Target, a bacterial ABM domain-containing protein: MGWIEAVHLRAYSRLERDEAVSAFHQLTAPDHEKDLGGIELFRDIALDNDLCVCIHWRGEAPRRGKSNLGLQLAAAFSEFGQINYSVWTREGRVASKARSTHGKGAI

Starting binder: QKANIKFKDPGIFAKSIQRRLKRNSGEPQLKRIFILAQIVFGIETEEEFKEFIKQILSAKDAEEIKKLLKKQ

Modelled complex:
Amino acid sequence: MGWIEAVHLRAYSRLERDEAVSAFHQLTAPDHEKDLGGIELFRDIALDNDLCVCIHWRGEAPRRGKSNLGLQLAAAFSEFGQINYSVWTREGRVASKARSTHGKGAI
Amino acid sequence: QKANIKFKDPGIFAKSIQRRLKRNSGEPQLKRIFILAQIVFGIETEEEFKEFIKQILSAKDAEEIKKLLKKQ
């Protein structure tokens, strides 16, 4: 079972939005985070200046919530705008019937 | 405590810091910049931060800042 950290950024302007995207492309995952599944960047389809850095973790969510990695990402990306930072664990799942091209790991 | 994030080229952050320092930097701004410098540039002490600030303020662009910080 895994858990997710969402670092939502509302950039101050299009300039800061573009700078945040560029900074994300320069990011490298820490070498010693064995439970880290990945870090992704999403852009809101409707709100051009809204981004979300999504951290995927394997294992159980910590009781305190926020990871050191997530806190550092939130602090760094707060340079570009307002941060809303939240931590999520799965409460349930409804399986999809769609086939995955990468095999059964996603289903 | 410290899985440090790493940016292959932290130039964007250096450029942003330079803009803030040139505009005006009071004590609260310097504290925020110190935290950012610790996270992005690996600055650990106040003496390192003072040198970092001098390098940032003397640089012409982000590439010069990057070169100066590598000599640290």

All structures and binding outcomes here are predictions, drawn from computer-modelled interfaces rather than measurements.

## Trial 1: Phe13 and Ile39

The binder's Phe13 rests against target Ala23, Ala76 and Phe80, while its Ile39 grazes Gln72, Ala75 and Ala76. How would p.Phe13Trp with p.Ile39Leu change predicted engagement with the target?

Result: It greatly weakens predicted engagement. No reliable bound arrangement emerges. Tryptophan may be too bulky for this hydrophobic patch, but either change could be responsible.

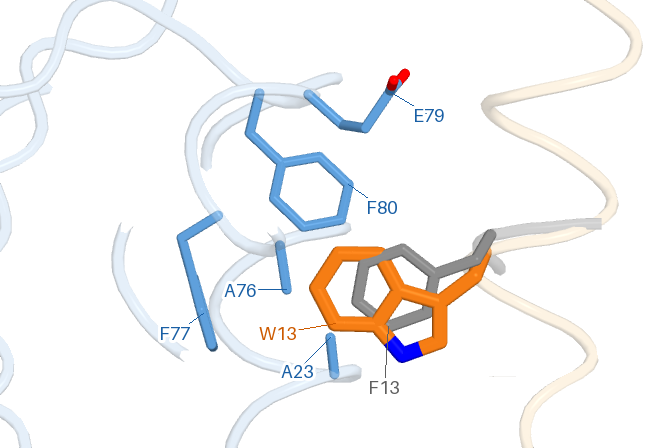
The p.Phe13Trp change near target Ala23, Ala76 and Phe80, with the old side chain gray, the new one orange and target residues blue. These views use one predicted model apiece and draw its polar contacts as dashes; the text counts only contacts that most of the models share.

## Trial 2: Ile12 and Arg20

Binder Ile12 touches target Glu19, Ser22 and Phe80, and Arg20 forms a salt bridge with Glu79. Which direction does predicted binding move with p.Ile12Lys and p.Arg20Met?

Result: Sharply downward, with the binder's placement left uncertain. Adding charge near Phe80 or removing a polar partner for Glu79 could each be costly.

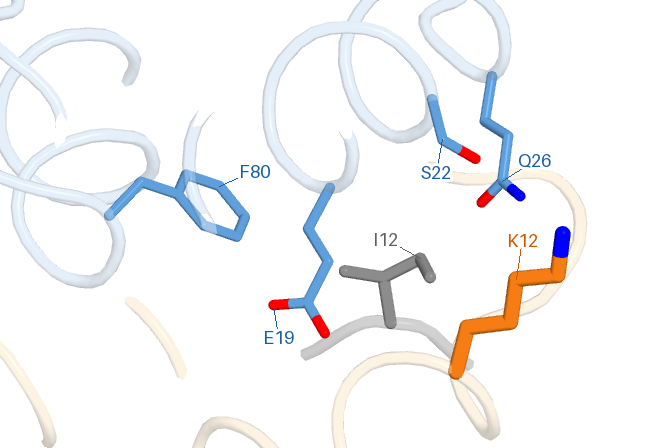
The p.Ile12Lys change near target Glu19, Ser22 and Phe80.

## Trial 3: Asn4

Asn4, in the binder's opening loop, hydrogen-bonds to target Gln72. How does the p.Asn4Gln variant stack up against the running best on predicted binding?

Result: Roughly level, so the starting design stays. The longer amide only brushes Pro30 and Gln72, and binder Ala3 loses contact with Glu33. The original hydrogen bond appears dispensable.

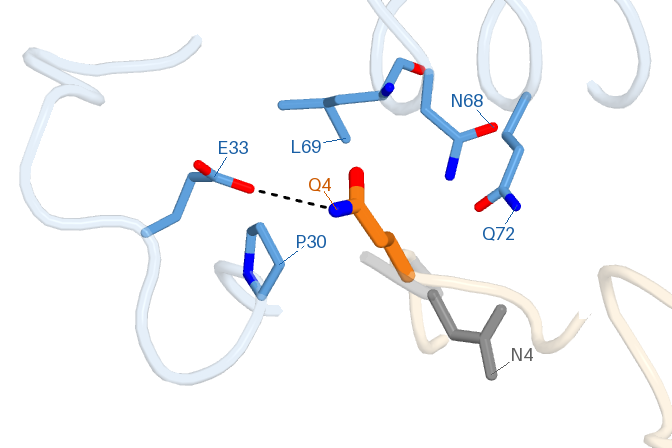
The p.Asn4Gln change near target Pro30 and Gln72.

## Trial 4: Ala3 and Ser16

Binder Ala3 lies against target Pro30 and Glu33, and Ser16, in the first helix, hydrogen-bonds to Glu79. Can you tell whether p.Ala3Thr with p.Ser16Asp damages the modelled interface?

Result: Yes, predicted binding suffers badly, and no dependable complex is found. Aspartate probably repels the similarly charged Glu79, although threonine may share the blame.

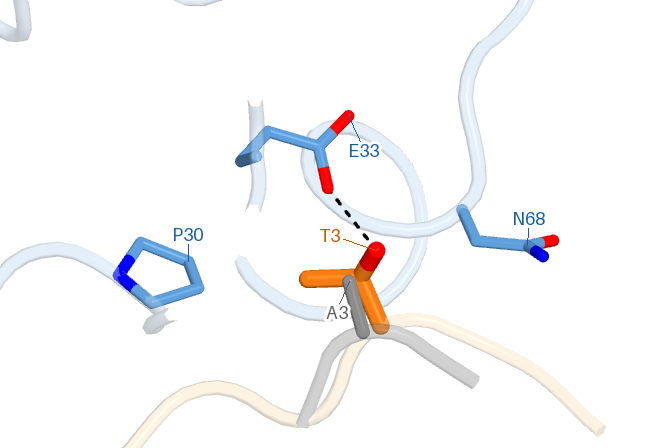
The p.Ala3Thr change near target Pro30 and Glu33.

## Trial 5: Lys6 and Leu36

Binder Lys6 hydrogen-bonds through its backbone to target Thr28, while Leu36, in the second helix, meets Ala76 and Glu79. Should you expect p.Lys6Glu with p.Leu36His to leave binding intact, or change it?

Result: Expect a change, much for the worse. The model cannot place the binder with confidence. Glutamate could make the same backbone bonds, so its charge or histidine's polar ring is a likelier cause.

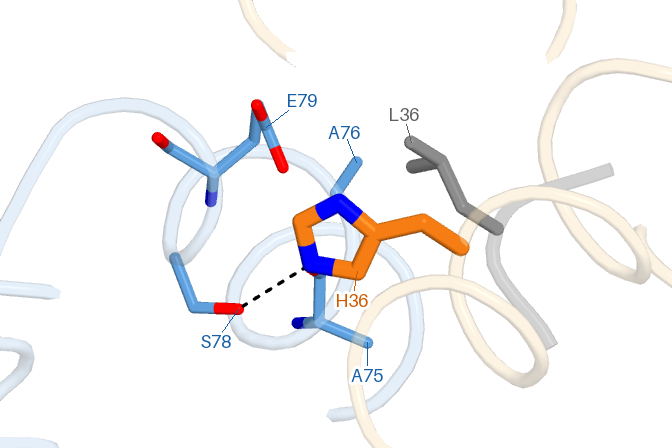
The p.Leu36His change near target Ala76 and Glu79.

## Trial 6: Asn4

Binder Asn4 offers a small amide to target Gln72. How would p.Asn4Tyr change predicted engagement?

Result: It leaves predicted engagement about the same and is not kept. Tyrosine lies against Pro30, His32, Asn68, Leu69 and Gln72, hydrogen-bonding to Glu33 and, through its backbone, to Gln72. However, binder Ala3 loses Glu33 and Ile5 loses Leu69, so the ring may largely replace contacts its neighbors supplied.

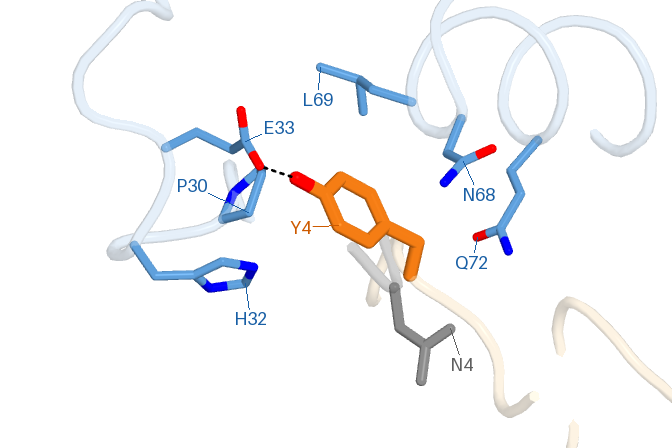
The p.Asn4Tyr change near target Pro30, Glu33, Leu69 and Gln72.

## Trial 7: Asp9 and Ile17

Binder Asp9 leans on target Gln26, and Ile17 just reaches Glu79. Which direction does predicted binding move with p.Asp9Ala and p.Ile17Leu?

Result: Nowhere; it stays about flat, and neither change is kept. Ala9 only skims Gln26, while Leu17 contacts Glu79 and hydrogen-bonds to it through the backbone. Binder Ser16 gains Phe80 and Ala3 loses Glu33. Small gains and losses may cancel.

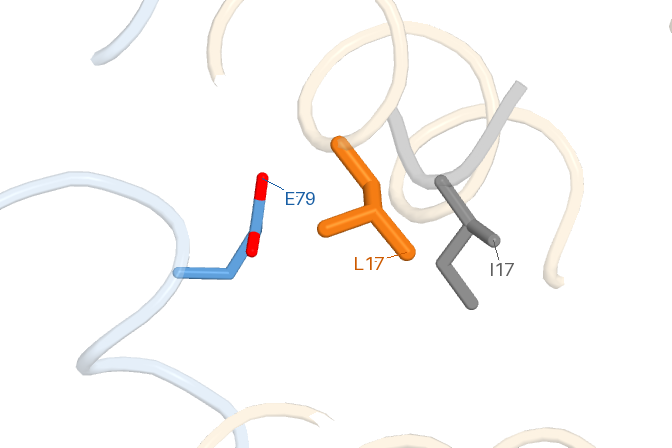
The p.Ile17Leu change beside target Glu79.

## Trial 8: Phe13

The binder's Phe13 ring covers target Ala23, Ala76 and Phe80. How does p.Phe13Met stack up against the running best on predicted binding?

Result: Behind it, with no trustworthy binding geometry. Methionine is also hydrophobic, so this patch probably needs the shape of a flat, rigid ring as well.

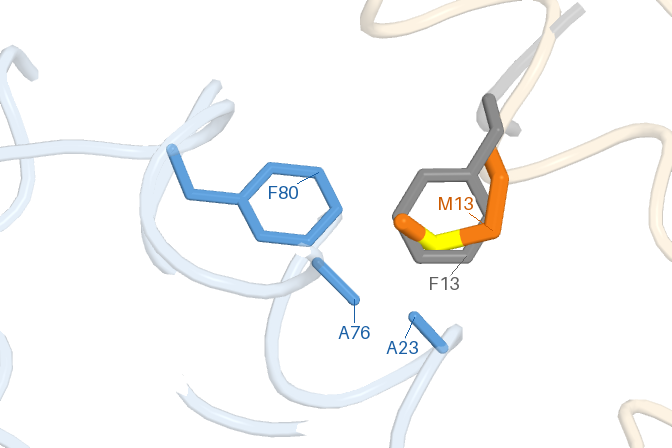
The p.Phe13Met change near target Ala23, Ala76 and Phe80.

## Trial 9: Arg20

Binder Arg20 pairs its positive charge with target Glu79. Can you tell whether p.Arg20His damages the modelled interface?

Result: No, it benefits predicted binding, and this variant becomes the running best. His20 hydrogen-bonds to Glu79 and touches Tyr12. Binder Arg32 takes over the salt bridge with Glu79, while Ala3 loses Glu33. The compact ring may make room for Arg32 while keeping a polar link that methionine could not offer.

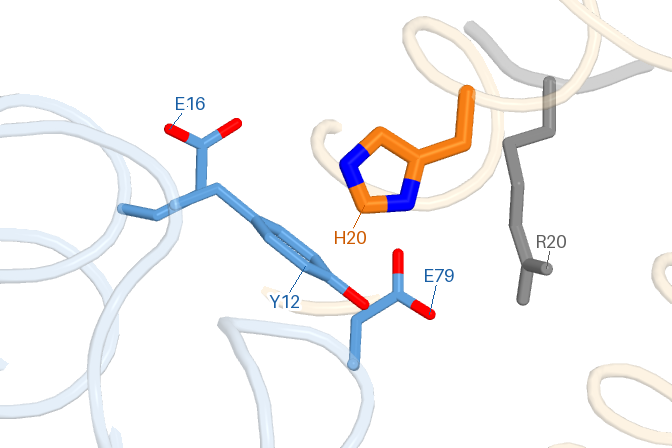
The p.Arg20His change near target Tyr12, Glu16 and Glu79.

## Trial 10: Ile39

In the running best, now carrying His20, binder Ile39 rests on target Gln72. Should you expect p.Ile39Asp to leave binding intact, or change it?

Result: Expect a large change for the worse, with no credible docked structure. Burying a charge against the target helix is probably costly, and aspartate may also destabilize the binder's own helix.

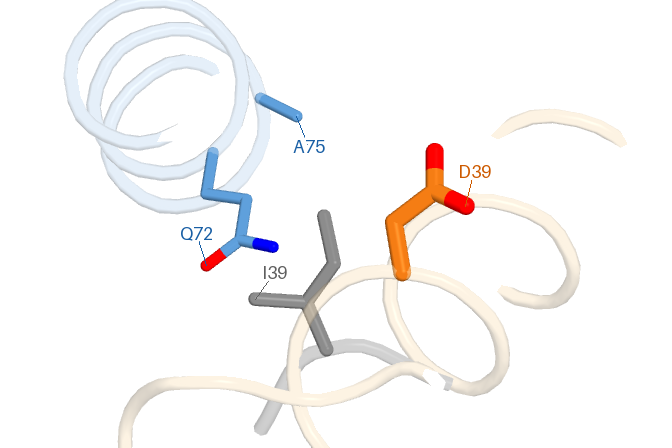
The p.Ile39Asp change, laid onto the earlier design's pose, near target Gln72 and Ala75.

## Trial 11: Phe13 and Leu36

Binder Phe13 contacts target Ala23, Ala76, Glu79 and Phe80, and Leu36 adjoins Ala76 and Glu79. How would p.Phe13Glu with p.Leu36Phe change predicted engagement?

Result: It severely weakens predicted engagement, leaving the bound geometry unresolved. Glutamate likely suits neither the hydrophobic patch nor nearby Glu79, and a ring at position 36 may add crowding. Their effects cannot be separated.

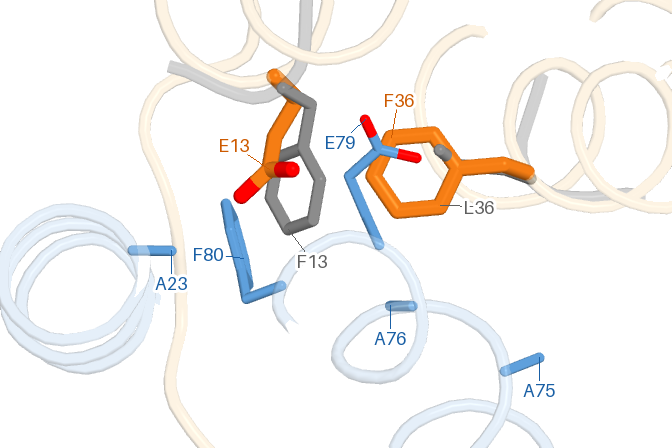
The p.Phe13Glu and p.Leu36Phe changes, laid onto the earlier design's pose, near target Ala76, Glu79 and Phe80.

## Trial 12: Arg19

Binder Arg19, in the first helix, touches target Leu15 and forms salt bridges with Glu16 and Glu19. Which direction does predicted binding move with p.Arg19Met?

Result: Steeply downward, and the binder finds no convincing placement. Methionine is long but neutral, which suggests that this acidic patch needs a positive partner.

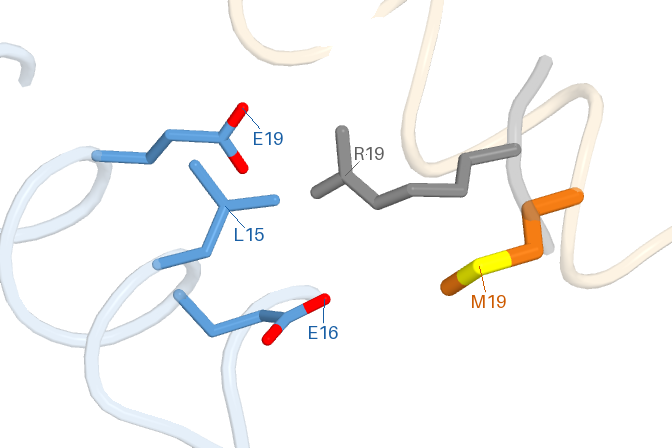
The p.Arg19Met change near target Leu15, Glu16 and Glu19.

## Trial 13: Asp9 and Phe13

Binder Asp9 sits against target Gln26, while Phe13 occupies the patch around Ala23, Ala76 and Phe80. How does p.Asp9Trp with p.Phe13Trp stack up against the running best on predicted binding?

Result: Far behind it, without a reliable modelled complex. Trp13 is shared with the first trial, which casts suspicion on its bulk, though neither trial isolates it.

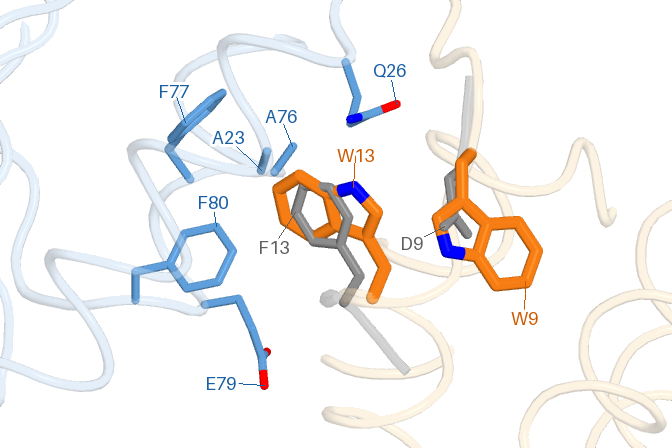
The p.Asp9Trp and p.Phe13Trp changes near target Ala23, Gln26, Ala76 and Phe80.

## Trial 14: Arg19

Binder Arg19 reaches past target Leu15 to Glu16 and Glu19. Can you tell whether p.Arg19Ile damages the modelled interface?

Result: Yes, predicted binding suffers greatly, and the binder's position becomes doubtful. Isoleucine might suit Leu15, but that apparently cannot compensate for losing the salt bridges.

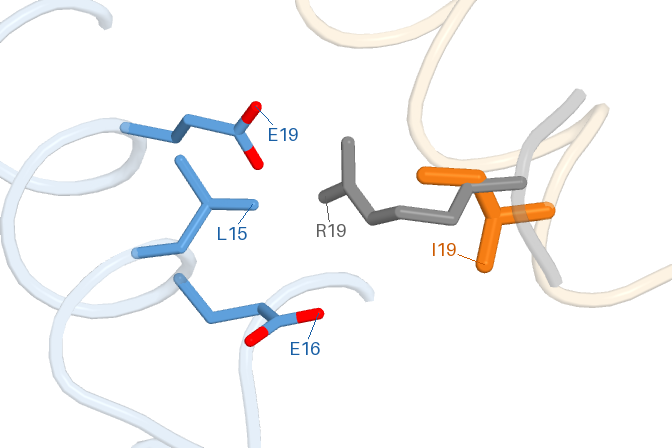
The p.Arg19Ile change near target Leu15, Glu16 and Glu19.

## Trial 15: Arg32

Arg32, in the binder's second helix, lies along target Glu79 and forms a salt bridge with it. Should you expect p.Arg32Leu to leave binding intact, or change it?

Result: Expect a change, far for the worse. No well-supported complex emerges. Leucine has neither charge nor side-chain hydrogen bonding, probably making it a poor match for this polar spot.

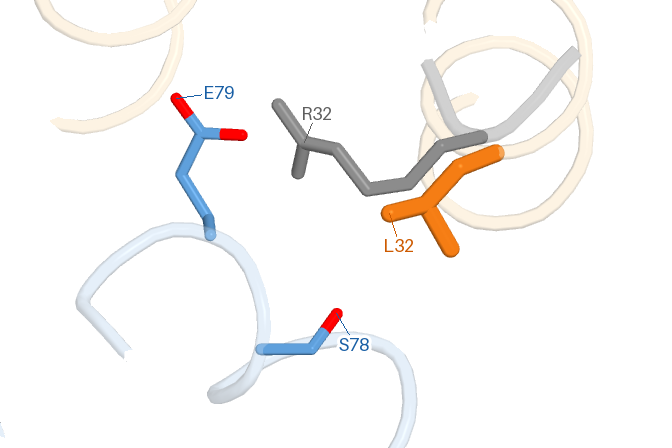
The p.Arg32Leu change, laid onto the earlier design's pose, near target Ser78 and Glu79.

## Trial 16: Arg19

The charged tip of binder Arg19 engages target Glu16 and Glu19. How would p.Arg19Asn change predicted engagement?

Result: It weakens predicted engagement drastically, leaving the docking uncertain. Asparagine is polar but short and neutral. Taken with methionine and isoleucine, it suggests a need for positive charge, probably on a long side chain.

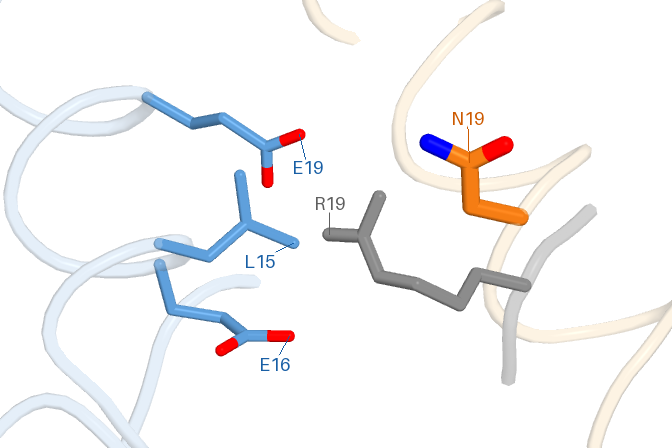
The p.Arg19Asn change near target Leu15, Glu16 and Glu19.

## Trial 17: Leu36

Binder Leu36 sits against target Ala76 and Glu79. Which direction does predicted binding move with p.Leu36Ile?

Result: Upward, so Ile36 joins His20 in the running best. Isoleucine keeps the Glu79 contact but loses Ala76. Farther away, binder Lys2 reaches Asn68 and Asn4 regains a hydrogen bond to Gln72. The local contacts do not explain the gain; different branching may subtly reseat the binder.

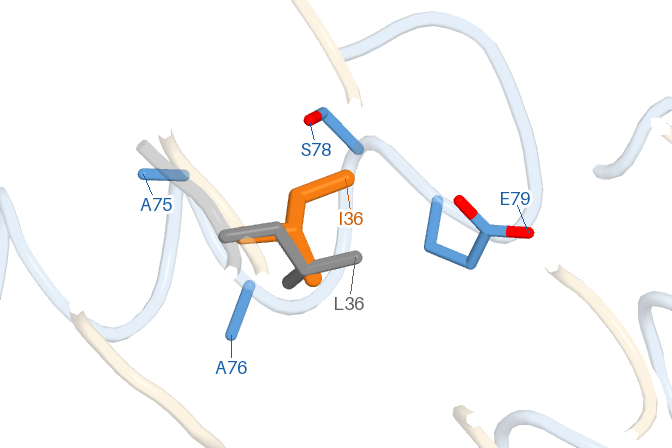
The p.Leu36Ile change near target Ala76 and Glu79.

## Trial 18: Ile12 and Arg32

Binder Ile12 touches target Glu19, Ser22 and Phe80, and Arg32 forms a salt bridge with Glu79. How does p.Ile12Val with p.Arg32Lys stack up against the running best on predicted binding?

Result: Ahead of it, and both changes carry forward. Val12 contacts Glu19 and Ala23. Lys32 gives up the salt bridge and hydrogen-bonds to Tyr12 and the Ser78 backbone. Binder Ile17 gains contact with Glu79, while Lys2 loses Asn68. Valine may fit more closely, and lysine retains the charge and hydrogen bonding that leucine lacks, but neither can be credited alone.

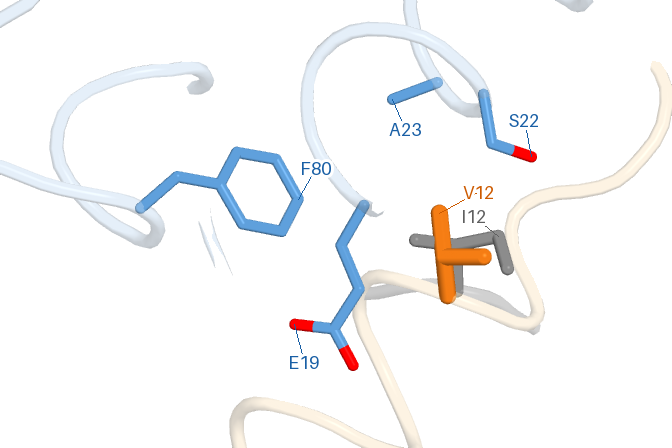
The p.Ile12Val change near target Glu19, Ser22, Ala23 and Phe80.

## Trial 19: Asp9

Binder Asp9 touches target Gln26 and hydrogen-bonds to it through the backbone. Can you tell whether p.Asp9Asn damages the modelled interface?

Result: No, predicted binding holds, and the running best stays as it is. Asn9 makes the same contacts, suggesting that the negative charge matters little here.

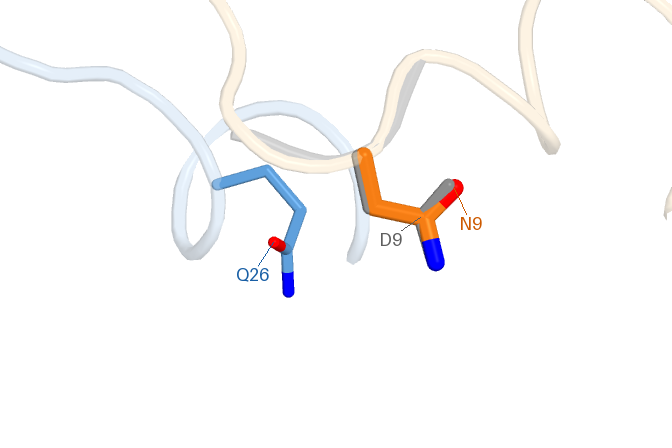
The p.Asp9Asn change beside target Gln26.

## What the predictions favor

The best design comes from trial 18 and carries p.Ile12Val, p.Arg20His, p.Arg32Lys and p.Leu36Ile. Its predicted binding is far better than the starting design's, and its interface is modelled with confidence.

Final binder: QKANIKFKDPGVFAKSIQRHLKRNSGEPQLKKIFIIAQIVFGIETEEEFKEFIKQILSAKDAEEIKKLLKKQ

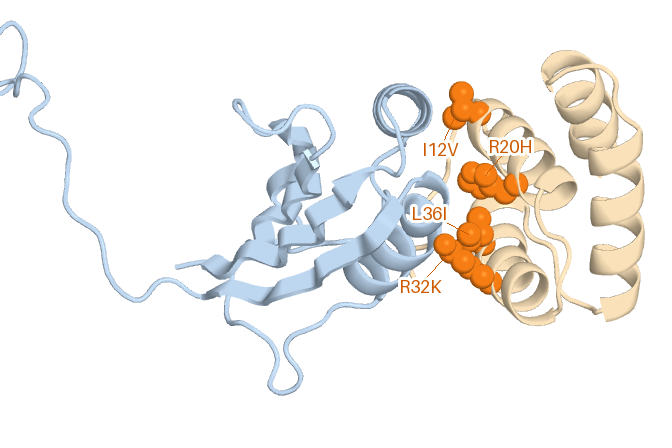
The whole final complex, with the target pale blue, the binder pale orange and side chains that differ from the start shown as orange spheres.

The predictions favor a hydrophobic center, with binder Phe13 over target Ala23, Ala76 and Phe80. Binder Ile5 and Phe7, never varied, extend this contact to Leu27, Leu73 and Phe77, while the backbones of Lys6 and Lys8 pair with target Thr28 and Gln26. Branched hydrophobic side chains suit binder positions 12, 36 and 39. Positions 4 and 9 appear more forgiving.

Around that center, the predictions favor positive charges and hydrogen-bond donors: binder Arg19 for target Glu16 and Glu19, Ser16 and His20 for Glu79, and Lys32 for Tyr12 and Ser78. They argue against neutral replacements for Arg19, methionine at 13, leucine at 32 and aspartate at 39. Less certainly, since these changes come only in pairs, they also discourage tryptophan at 13, rings at 36 and acidic side chains facing target Glu79.